Nanobody design against a Thoeris anti-defense 2-like protein

The chemical problem at this site was its mixed surface: greasy isoleucine and leucine side chains lay among lysines, glutamines and tyrosines, so a binder had to cover nonpolar patches while accommodating the polar groups beside them. The target was a Thoeris anti-defense 2-like domain-containing protein from Lactobacillaceae, and the binder was a nanobody (VHH). All structures and binding outcomes here came from computation, with no experimental measurement behind them.

Target sequence: MNFGKAIEALKQGYKVARKGWNGKNQYIQYIPSKILNKQLKHDEKYTFSDVLAIKTSNDVIQVGWLATQTDMLAQDWEILPAMAIN

Starting nanobody: DVQLQESGGGLVQAGGSLRLSCAASGSLDDYVVVGWWRQAPGKEREFVARINFNGRTDLADSVKGRFTISIDSAENTLALQMNRLKPEDTAVYYCFADGFDSYWGQGTQVTVSS

Backbone model:
């Protein structure tokens, strides 16, 4: 699917990845500000906005994913199934 | 970390009904998605039903019209009402909650006999 459809899927709580990331175990997720501000203890002076986050192949969640032009023009976006029980 | 505990599984005749419940140690409203998946013997785990943070529900085509997913905010439980059960619905049913990380219950067995 294209990037526009991937964004709509993210806004519905789906995780998305590019097929071209081929086994990197890497995905994008959308986290609403309400959930982010409630689940993370932080200084009350500032609040989190809605974010896209990337879970990297090194098992790091990086809040604030920056899509490249290549990512935005890609057509190999896919919705990930829920992870199996290990 | 949230802990999820399923209940309500069992043996039922085809055409019967069951109601699964999932109790959570933390507020279910704090997750991007909550839902149910199932795994039949020798098969991959498959999606059954979910509720997202906007309250929108999605069901697998194989269960639409028969299953209903809901959250009881007062009890902090996620429910799956399963009606007109078929032998094909036989599986272990897992509750899940998804946010920064994914959390799964241990599963409850549902067996539908003909």
């Amino acid at each position: 699917m294209n990037f526009g459809k991937a964004i709509e899927a993210l806004k519905q709580g789906y995780k998305v990845a590019r097929k071209g990331w081929n086994g990197k175990n890497q995905y994008i997720q959308y986290i609403p500000s309400k959930i982010l501000n409630k689940q993370l203890k932080h200084d009350e002076k500032y609040t989190f906005s809605d974010v896209l986050a990337i879970k990297t192949s090194n098992d790091v969640i990086q809040v604030g994913w920056l899509a490249t032009q290549t990512d935005m023009l890609a057509q190999d976006w896919e919705i990930l199934p829920a992870m199996a029980i290990n | 970390d949230v802990q999820l505990q399923e209940s309500g599984g069992g043996l039922v005749q085809a055409g019967g009904s069951l109601r699964l419940s999932c109790a959570a140690s933390g507020s279910l409203d704090d997750y991007v998605v909550v839902g149910w998946w199932r795994q039949a013997p020798g098969k991959e785990r498959e999606f059954v039903a979910r509720i997202n943070f906007n309250g929108r529900t999605d069901l697998a085509d194989s269960v639409k019209g028969r299953f209903t997913i809901s959250i009881d905010s007062a009890e902090n439980t996620l429910a799956l009402q399963m009606n007109r059960l078929k032998p094909e619905d036989t599986a272990v049913y897992y509750c899940f909650a998804d946010g920064f990380d994914s959390y799964w219950g241990q599963g409850t067995q549902v067996t539908v006999s003909s």

Residues are numbered sequentially along each chain, without an antibody numbering scheme, and every mutation was in the binder. At the start, the binder's CDR1 lay against the target helix carrying Ile35, Lys38 and Gln39, and CDR2 met the target's Lys11 to Tyr14. CDR3 reached the target's Lys15, Gln29 and Ile31, while framework residues covered the target's tail from Ala82 to Ile85. Each round was built on the current lead and compared with it.

Round 1. Mutating Asp30 to Gly, Tyr31 to Phe and Val32 to Ala in CDR1 gave a poorer predicted binder, and the starting design remained the lead. Asp30 had formed a salt bridge with the target's Lys38, Tyr31 had grazed its Ile35 and Gln39, and Val32 had rested on its Ile35. The variant could not be placed reliably. Losing a charge and trimming a nonpolar side chain may both have mattered, but the mutations were not tested separately.

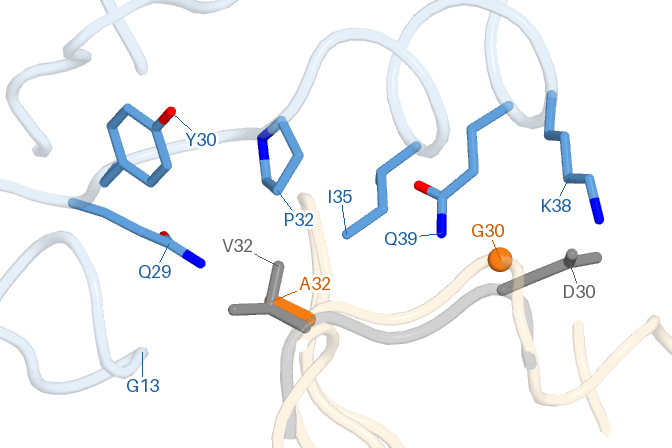
Asp30 to Gly and Val32 to Ala near the target's Ile35, Lys38 and Gln39, with old side chains in gray, new ones in orange and target residues in blue. Dashes in these pictures mark polar contacts in a single prediction; only those that persist from model to model count as bonds in the text.

Round 2. With Asp98 to Trp and Gly99 to Phe in CDR3, predicted binding was far stronger, and both mutations were carried forward. Asp98 had made a salt bridge with the target's Lys15, and Gly99 a backbone hydrogen bond to its Gln29. In their place, Trp98 spread over the target's Gly13, Lys15, Gln29 and Ile31, while Phe99 covered its Ile31, Ile35, Leu36, Gln39 and Leu40. The binder's Asp30 also lost its salt bridge. Burying nonpolar surface under two rings apparently outweighed the lost polar interactions, though the credit belonged to the pair.

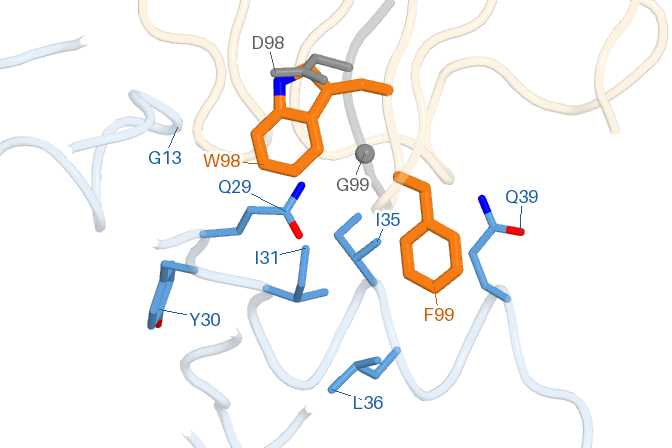
Asp98 to Trp and Gly99 to Phe, with the target's Gln29, Ile31, Ile35 and Leu36.

Round 3. A CDR2 variant with Asn52 to Val, Asn54 to Ser and Arg56 to Lys outperformed the current lead in silico and replaced it. Asn52 had hydrogen-bonded to the target's Gln12, whereas Val52 lay against its Gly13 and Tyr14. Position 54 went from brushing the target's Lys11 and Lys34 to hydrogen-bonding with the Gln12 backbone, including a bond between the two main chains. Lys56 kept the arginine's contact with the target's Gln12 and added Tyr14. The loop seemed to have redistributed its work, with serine taking over the polar role and valine supplying nonpolar contact.

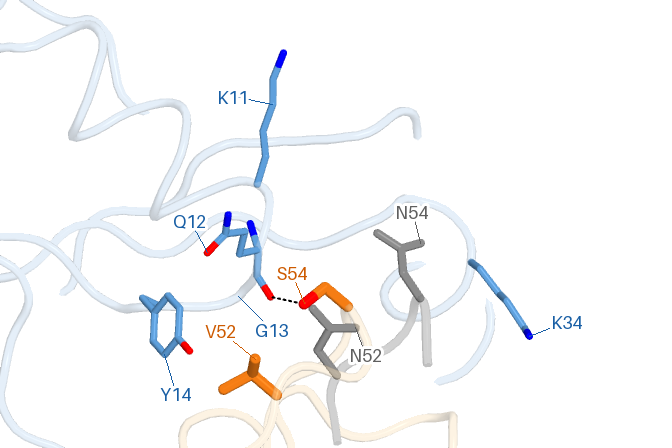
Asn52 to Val and Asn54 to Ser beside the target's Gln12, Gly13 and Tyr14.

Round 4. Tyr31 to Leu, alone in CDR1, was expected to hurt binding badly and was dropped. The tyrosine had leaned on the target's Gln39, and with leucine there was no trustworthy model of the complex. That modest contact did not explain so large an effect; the ring may also have supported the shape of the loop.

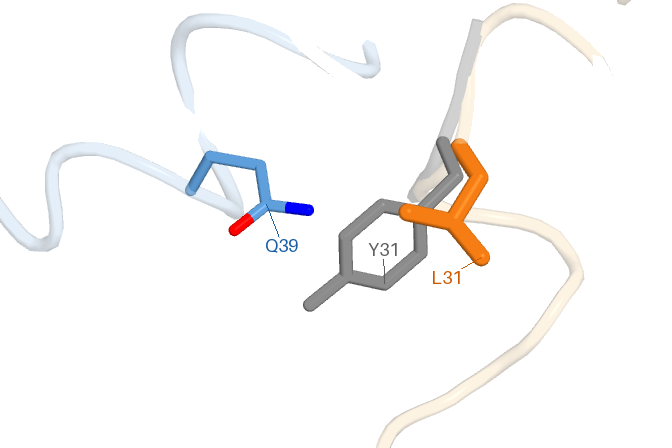
Tyr31 to Leu next to the target's Gln39.

Round 5. Ser54 to His with Asp58 to Pro, both in CDR2, made predicted binding much weaker. Ser54 had bonded to the backbone of the target's Gln12, and Asp58 to its Tyr14. The variant's position on the target was uncertain. Histidine may have been too bulky for that close approach, and proline could not offer the aspartate's side-chain hydrogen bond, so either could have been responsible.

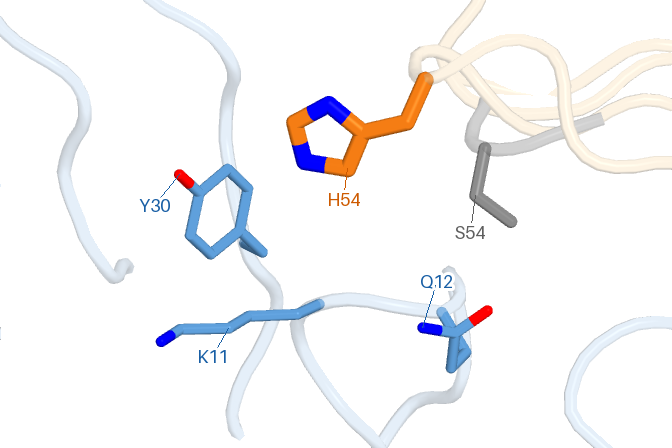
Ser54 to His near the target's Lys11, Gln12 and Tyr30.

Round 6. The single CDR3 mutation Phe99 to Leu underperformed by a wide margin in silico. In the current lead, the ring sat against the target's Ile31, Ile35 and Gln39, and the leucine variant yielded no dependable binding arrangement. Since leucine is also hydrophobic, the result suggested that the breadth and flatness of the ring mattered.

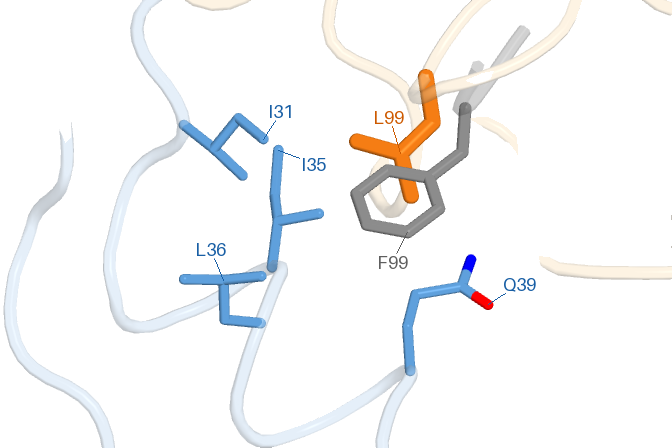
Phe99 to Leu among the target's Ile31, Ile35, Leu36 and Gln39.

Round 7. Combining Asp30 to Ser, Phe53 to Met and Phe99 to Leu produced a much poorer predicted binder. Asp30 had touched the target's Lys38 and Gln39, while Phe53 in CDR2 had nestled among its Lys11, Gln12, Gly13, Tyr30, Pro32 and Ile35. No convincing complex emerged. Flexible methionine might have filled that space less well, but Leu99 alone had already caused a large drop, leaving the other two effects unknown.

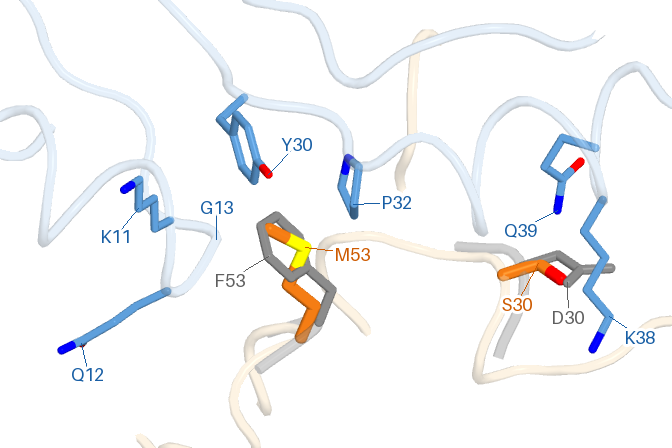
Phe53 to Met and Asp30 to Ser, with the target's Lys11, Tyr30, Pro32, Lys38 and Gln39.

Round 8. Asp30 to Thr, Asp58 to Lys and Phe100 to Tyr were together expected to reduce affinity sharply. Thr30 preserved the aspartate's contacts with the target's Lys38 and Gln39. Lys58 gave up the hydrogen bond to the target's Tyr14 and touched its Ala82 instead, and the binder's Arg50 and Val52 lost Tyr14 too. In CDR3, Tyr100 still met the target's Ile31 and Ile61 but exchanged Gln29 for Tyr27. Loosening around the target's Tyr14 was a plausible cause, as was the hydroxyl added near its isoleucines.

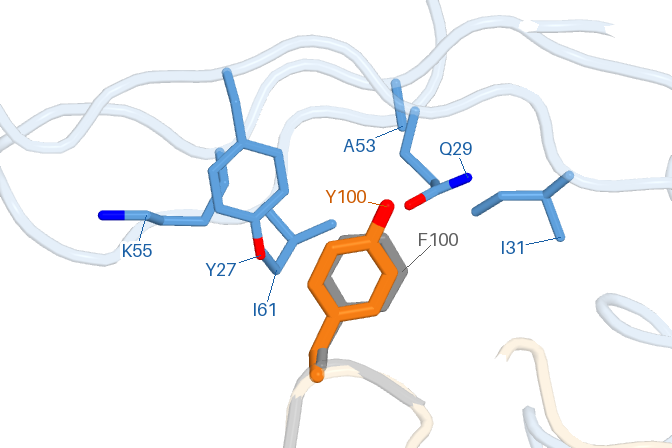
Phe100 to Tyr with the target's Tyr27, Gln29, Ile31 and Ile61.

Round 9. Enlarging Tyr31 to Trp weakened predicted binding, and the lead was unchanged. The indole met the target's Gln39 as the tyrosine had. Elsewhere, the binder's Phe99 shifted from the target's Ile31 toward Leu36 and Leu40, and Phe100 lost the target's Gln29. Tryptophan cost less than leucine had, which suggested that an aromatic ring suited this position but that a larger one disturbed the fit of CDR3.

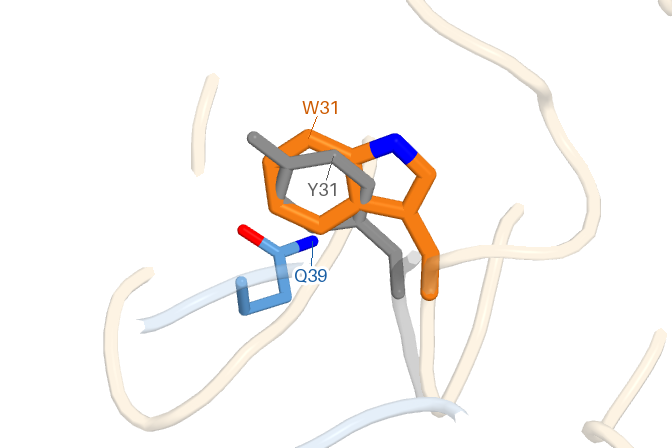
Tyr31 to Trp beside the target's Gln39.

Round 10. A variant carrying Trp98 to Asp and Phe99 to Leu greatly underperformed the current lead in silico. Trp98 had lain across the target's Lys15, Tyr27, Gln29 and Asn86. Asp98 restored the salt bridge with the target's Lys15 and hydrogen-bonded to its Gln29, while Leu99 kept its Ile31 but lost Ile35 and Gln39. The polar interactions apparently could not make up for the two missing rings, although Leu99 prevented a separate reading of position 98.

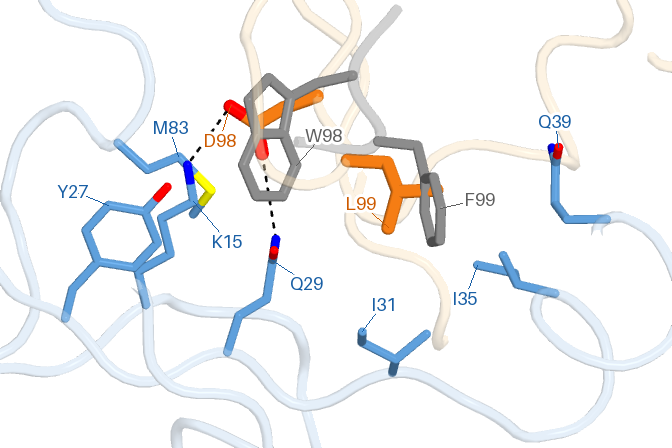
Trp98 to Asp and Phe99 to Leu, with the target's Lys15, Gln29, Ile31 and Ile35.

Round 11. Predicted binding fell steeply with Asp58 to Asn and Phe100 to Ser. Asn58 retained both the hydrogen bond and the contact with the target's Tyr14. Phe100 had covered the target's Gln29, Ile31 and Ile61, whereas Ser100 only just reached Ile61. The binder's Ser54 also lost its bond between the main chains. Uncovering the nonpolar patch was the likelier cause, though neither mutation was isolated.

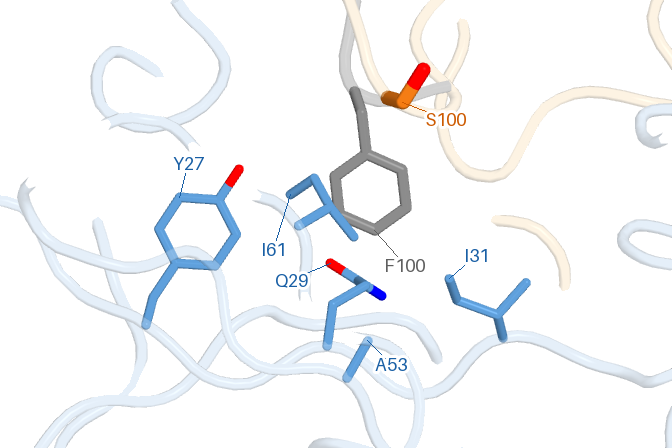
Phe100 to Ser near the target's Gln29, Ile31 and Ile61.

Round 12. Phe53 to Lys, Ser54 to Asn and Lys56 to Phe were expected to hurt binding severely. The original residues had together enclosed the target's Lys11 to Tyr14 stretch, and the variant had no reliable placement. One possible reason was that Lys53 put a positive charge where a ring had been, close to the target's Lys11.

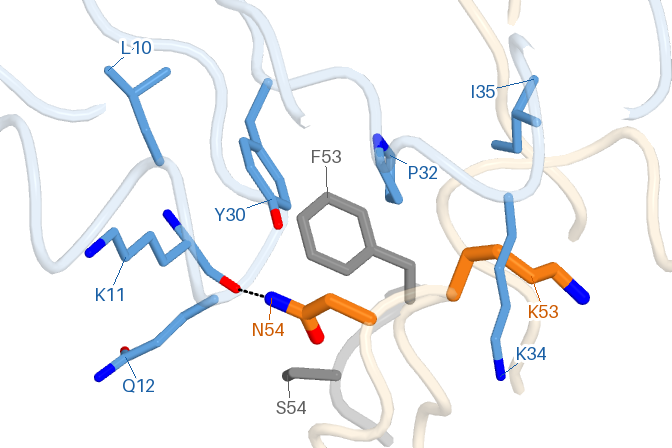
Phe53 to Lys and Ser54 to Asn, with the target's Lys11, Gln12, Tyr30 and Pro32.

Round 13. Phe53 to Ile with Ser54 to Asn also gave a far poorer predicted binder, and its contacts could not be established. Branched isoleucine may have been a poor substitute for a flat ring against the target's Tyr30 and Pro32. Asparagine may have contributed as well, since it had not bonded to the target's Gln12 from position 54 in the starting design.

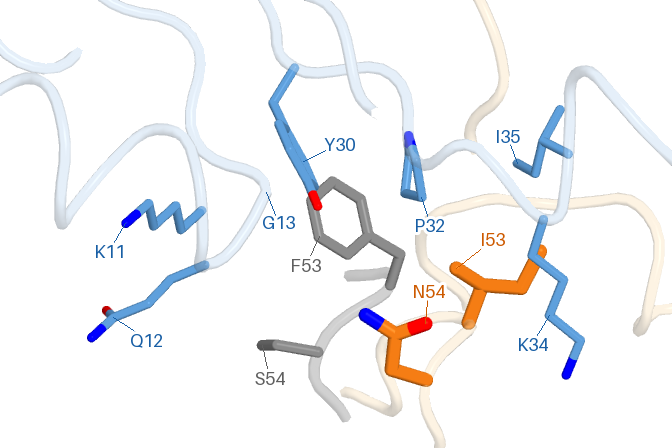
Phe53 to Ile and Ser54 to Asn, with the target's Gln12, Tyr30, Pro32 and Ile35.

Round 14. Val32 to Ile in CDR1 was expected to enhance affinity, and this variant became the current lead. Valine had touched the target's Ile35; isoleucine kept that contact and also reached its Gln29. The extra carbon probably filled a small gap while preserving valine's branched, nonpolar character.

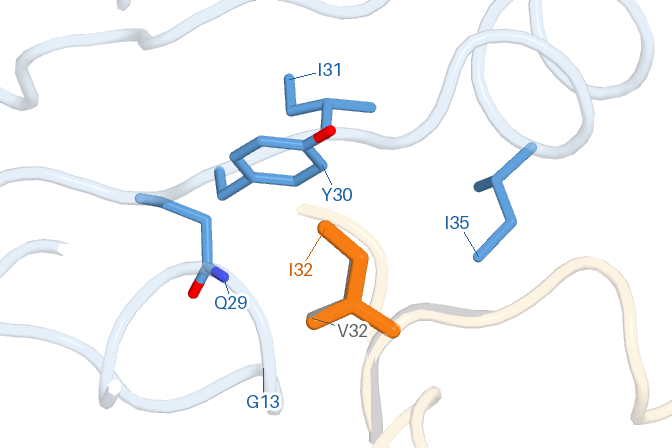
Val32 to Ile with the target's Gln29, Ile31 and Ile35.

Round 15. Changing Phe53 to Trp, Phe99 to Tyr and Phe100 to Leu left predicted binding far weaker. These rings had covered the target's Tyr30, Pro32, Ile31, Ile35 and Ile61, and the modelled complex became unreliable without them. Added bulk at 53, a hydroxyl at 99 or reduced surface at 100 could each have been the cause.

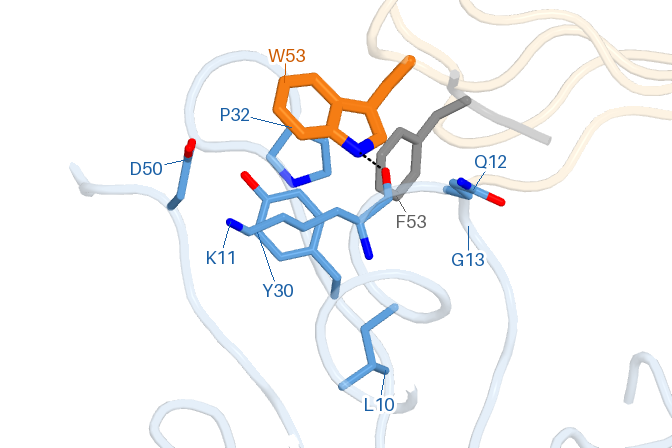
Phe53 to Trp near the target's Lys11, Gln12, Tyr30 and Pro32.

Round 16. Tyr31 to Ala, Phe53 to Trp and Ser54 to Gly underperformed heavily in silico and were discarded. The variant could not be positioned with any certainty. Alanine removed the ring that had met the target's Gln39, glycine removed the hydroxyl beside its Gln12, and tryptophan may have crowded its Tyr30 and Pro32. Their individual effects remained unresolved.

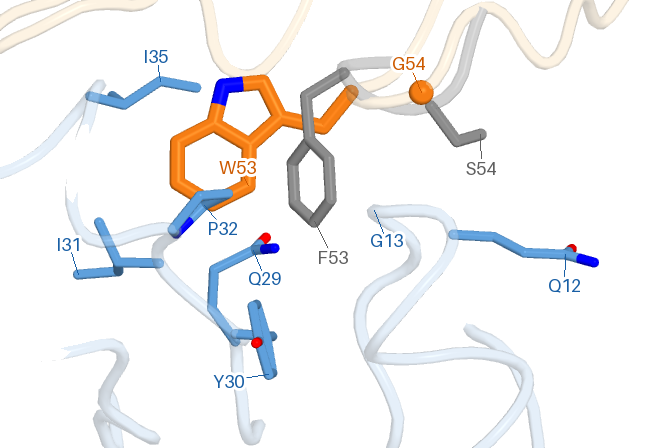
Phe53 to Trp and Ser54 to Gly, laid onto the earlier design's pose, with the target's Gln12, Tyr30 and Pro32.

The best design overall was the round 14 lead, a far better predicted binder than the start, with a confidently modelled interface. It carried Val32 to Ile, Asn52 to Val, Asn54 to Ser, Arg56 to Lys, Asp98 to Trp and Gly99 to Phe.

Final nanobody: DVQLQESGGGLVQAGGSLRLSCAASGSLDDYIVVGWWRQAPGKEREFVARIVFSGKTDLADSVKGRFTISIDSAENTLALQMNRLKPEDTAVYYCFAWFFDSYWGQGTQVTVSS

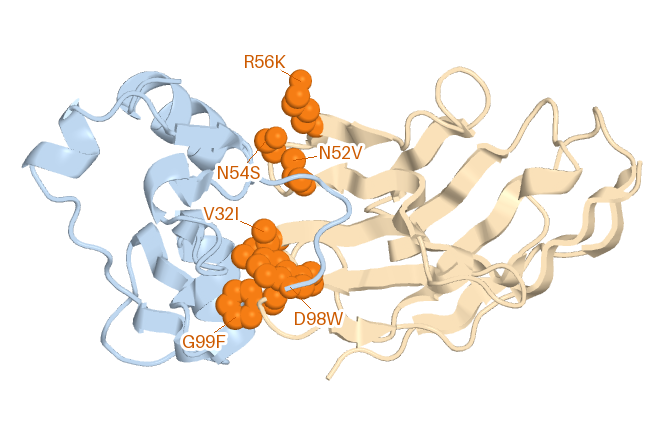
The whole final complex, with the target in pale blue, the binder in pale orange and side chains that differ from the start as orange spheres.

The predictions favored an aromatic CDR3, with Trp98 over the target's Lys15, Tyr27 and Gln29, and Phe99 and Phe100 over its Ile31, Ile35 and Ile61. In CDR2, they favored Phe53 against the target's Tyr30 and Pro32, a small hydrogen-bonding Ser54 at its Gln12 backbone, and Val52, Lys56 and Asp58 around its Tyr14. In CDR1, they preferred Tyr31 at the target's Gln39 and Ile32 at its Gln29 and Ile35. The binder's framework residues Trp37, Phe47 and Trp104 covered the target's tail but were never varied.

The clearest things to avoid, each tested alone, were leucine at binder positions 31 and 99 and, less severely, tryptophan at 31. Replacing the binder's Phe53, Ser54, Asp58 or Phe100 was also disfavored, though only ever in combination with other mutations. Overall, the predictions favored well-fitted rings on this target's nonpolar patches, even at the price of a salt bridge, with hydrogen bonds kept at its Gln12 and Tyr14.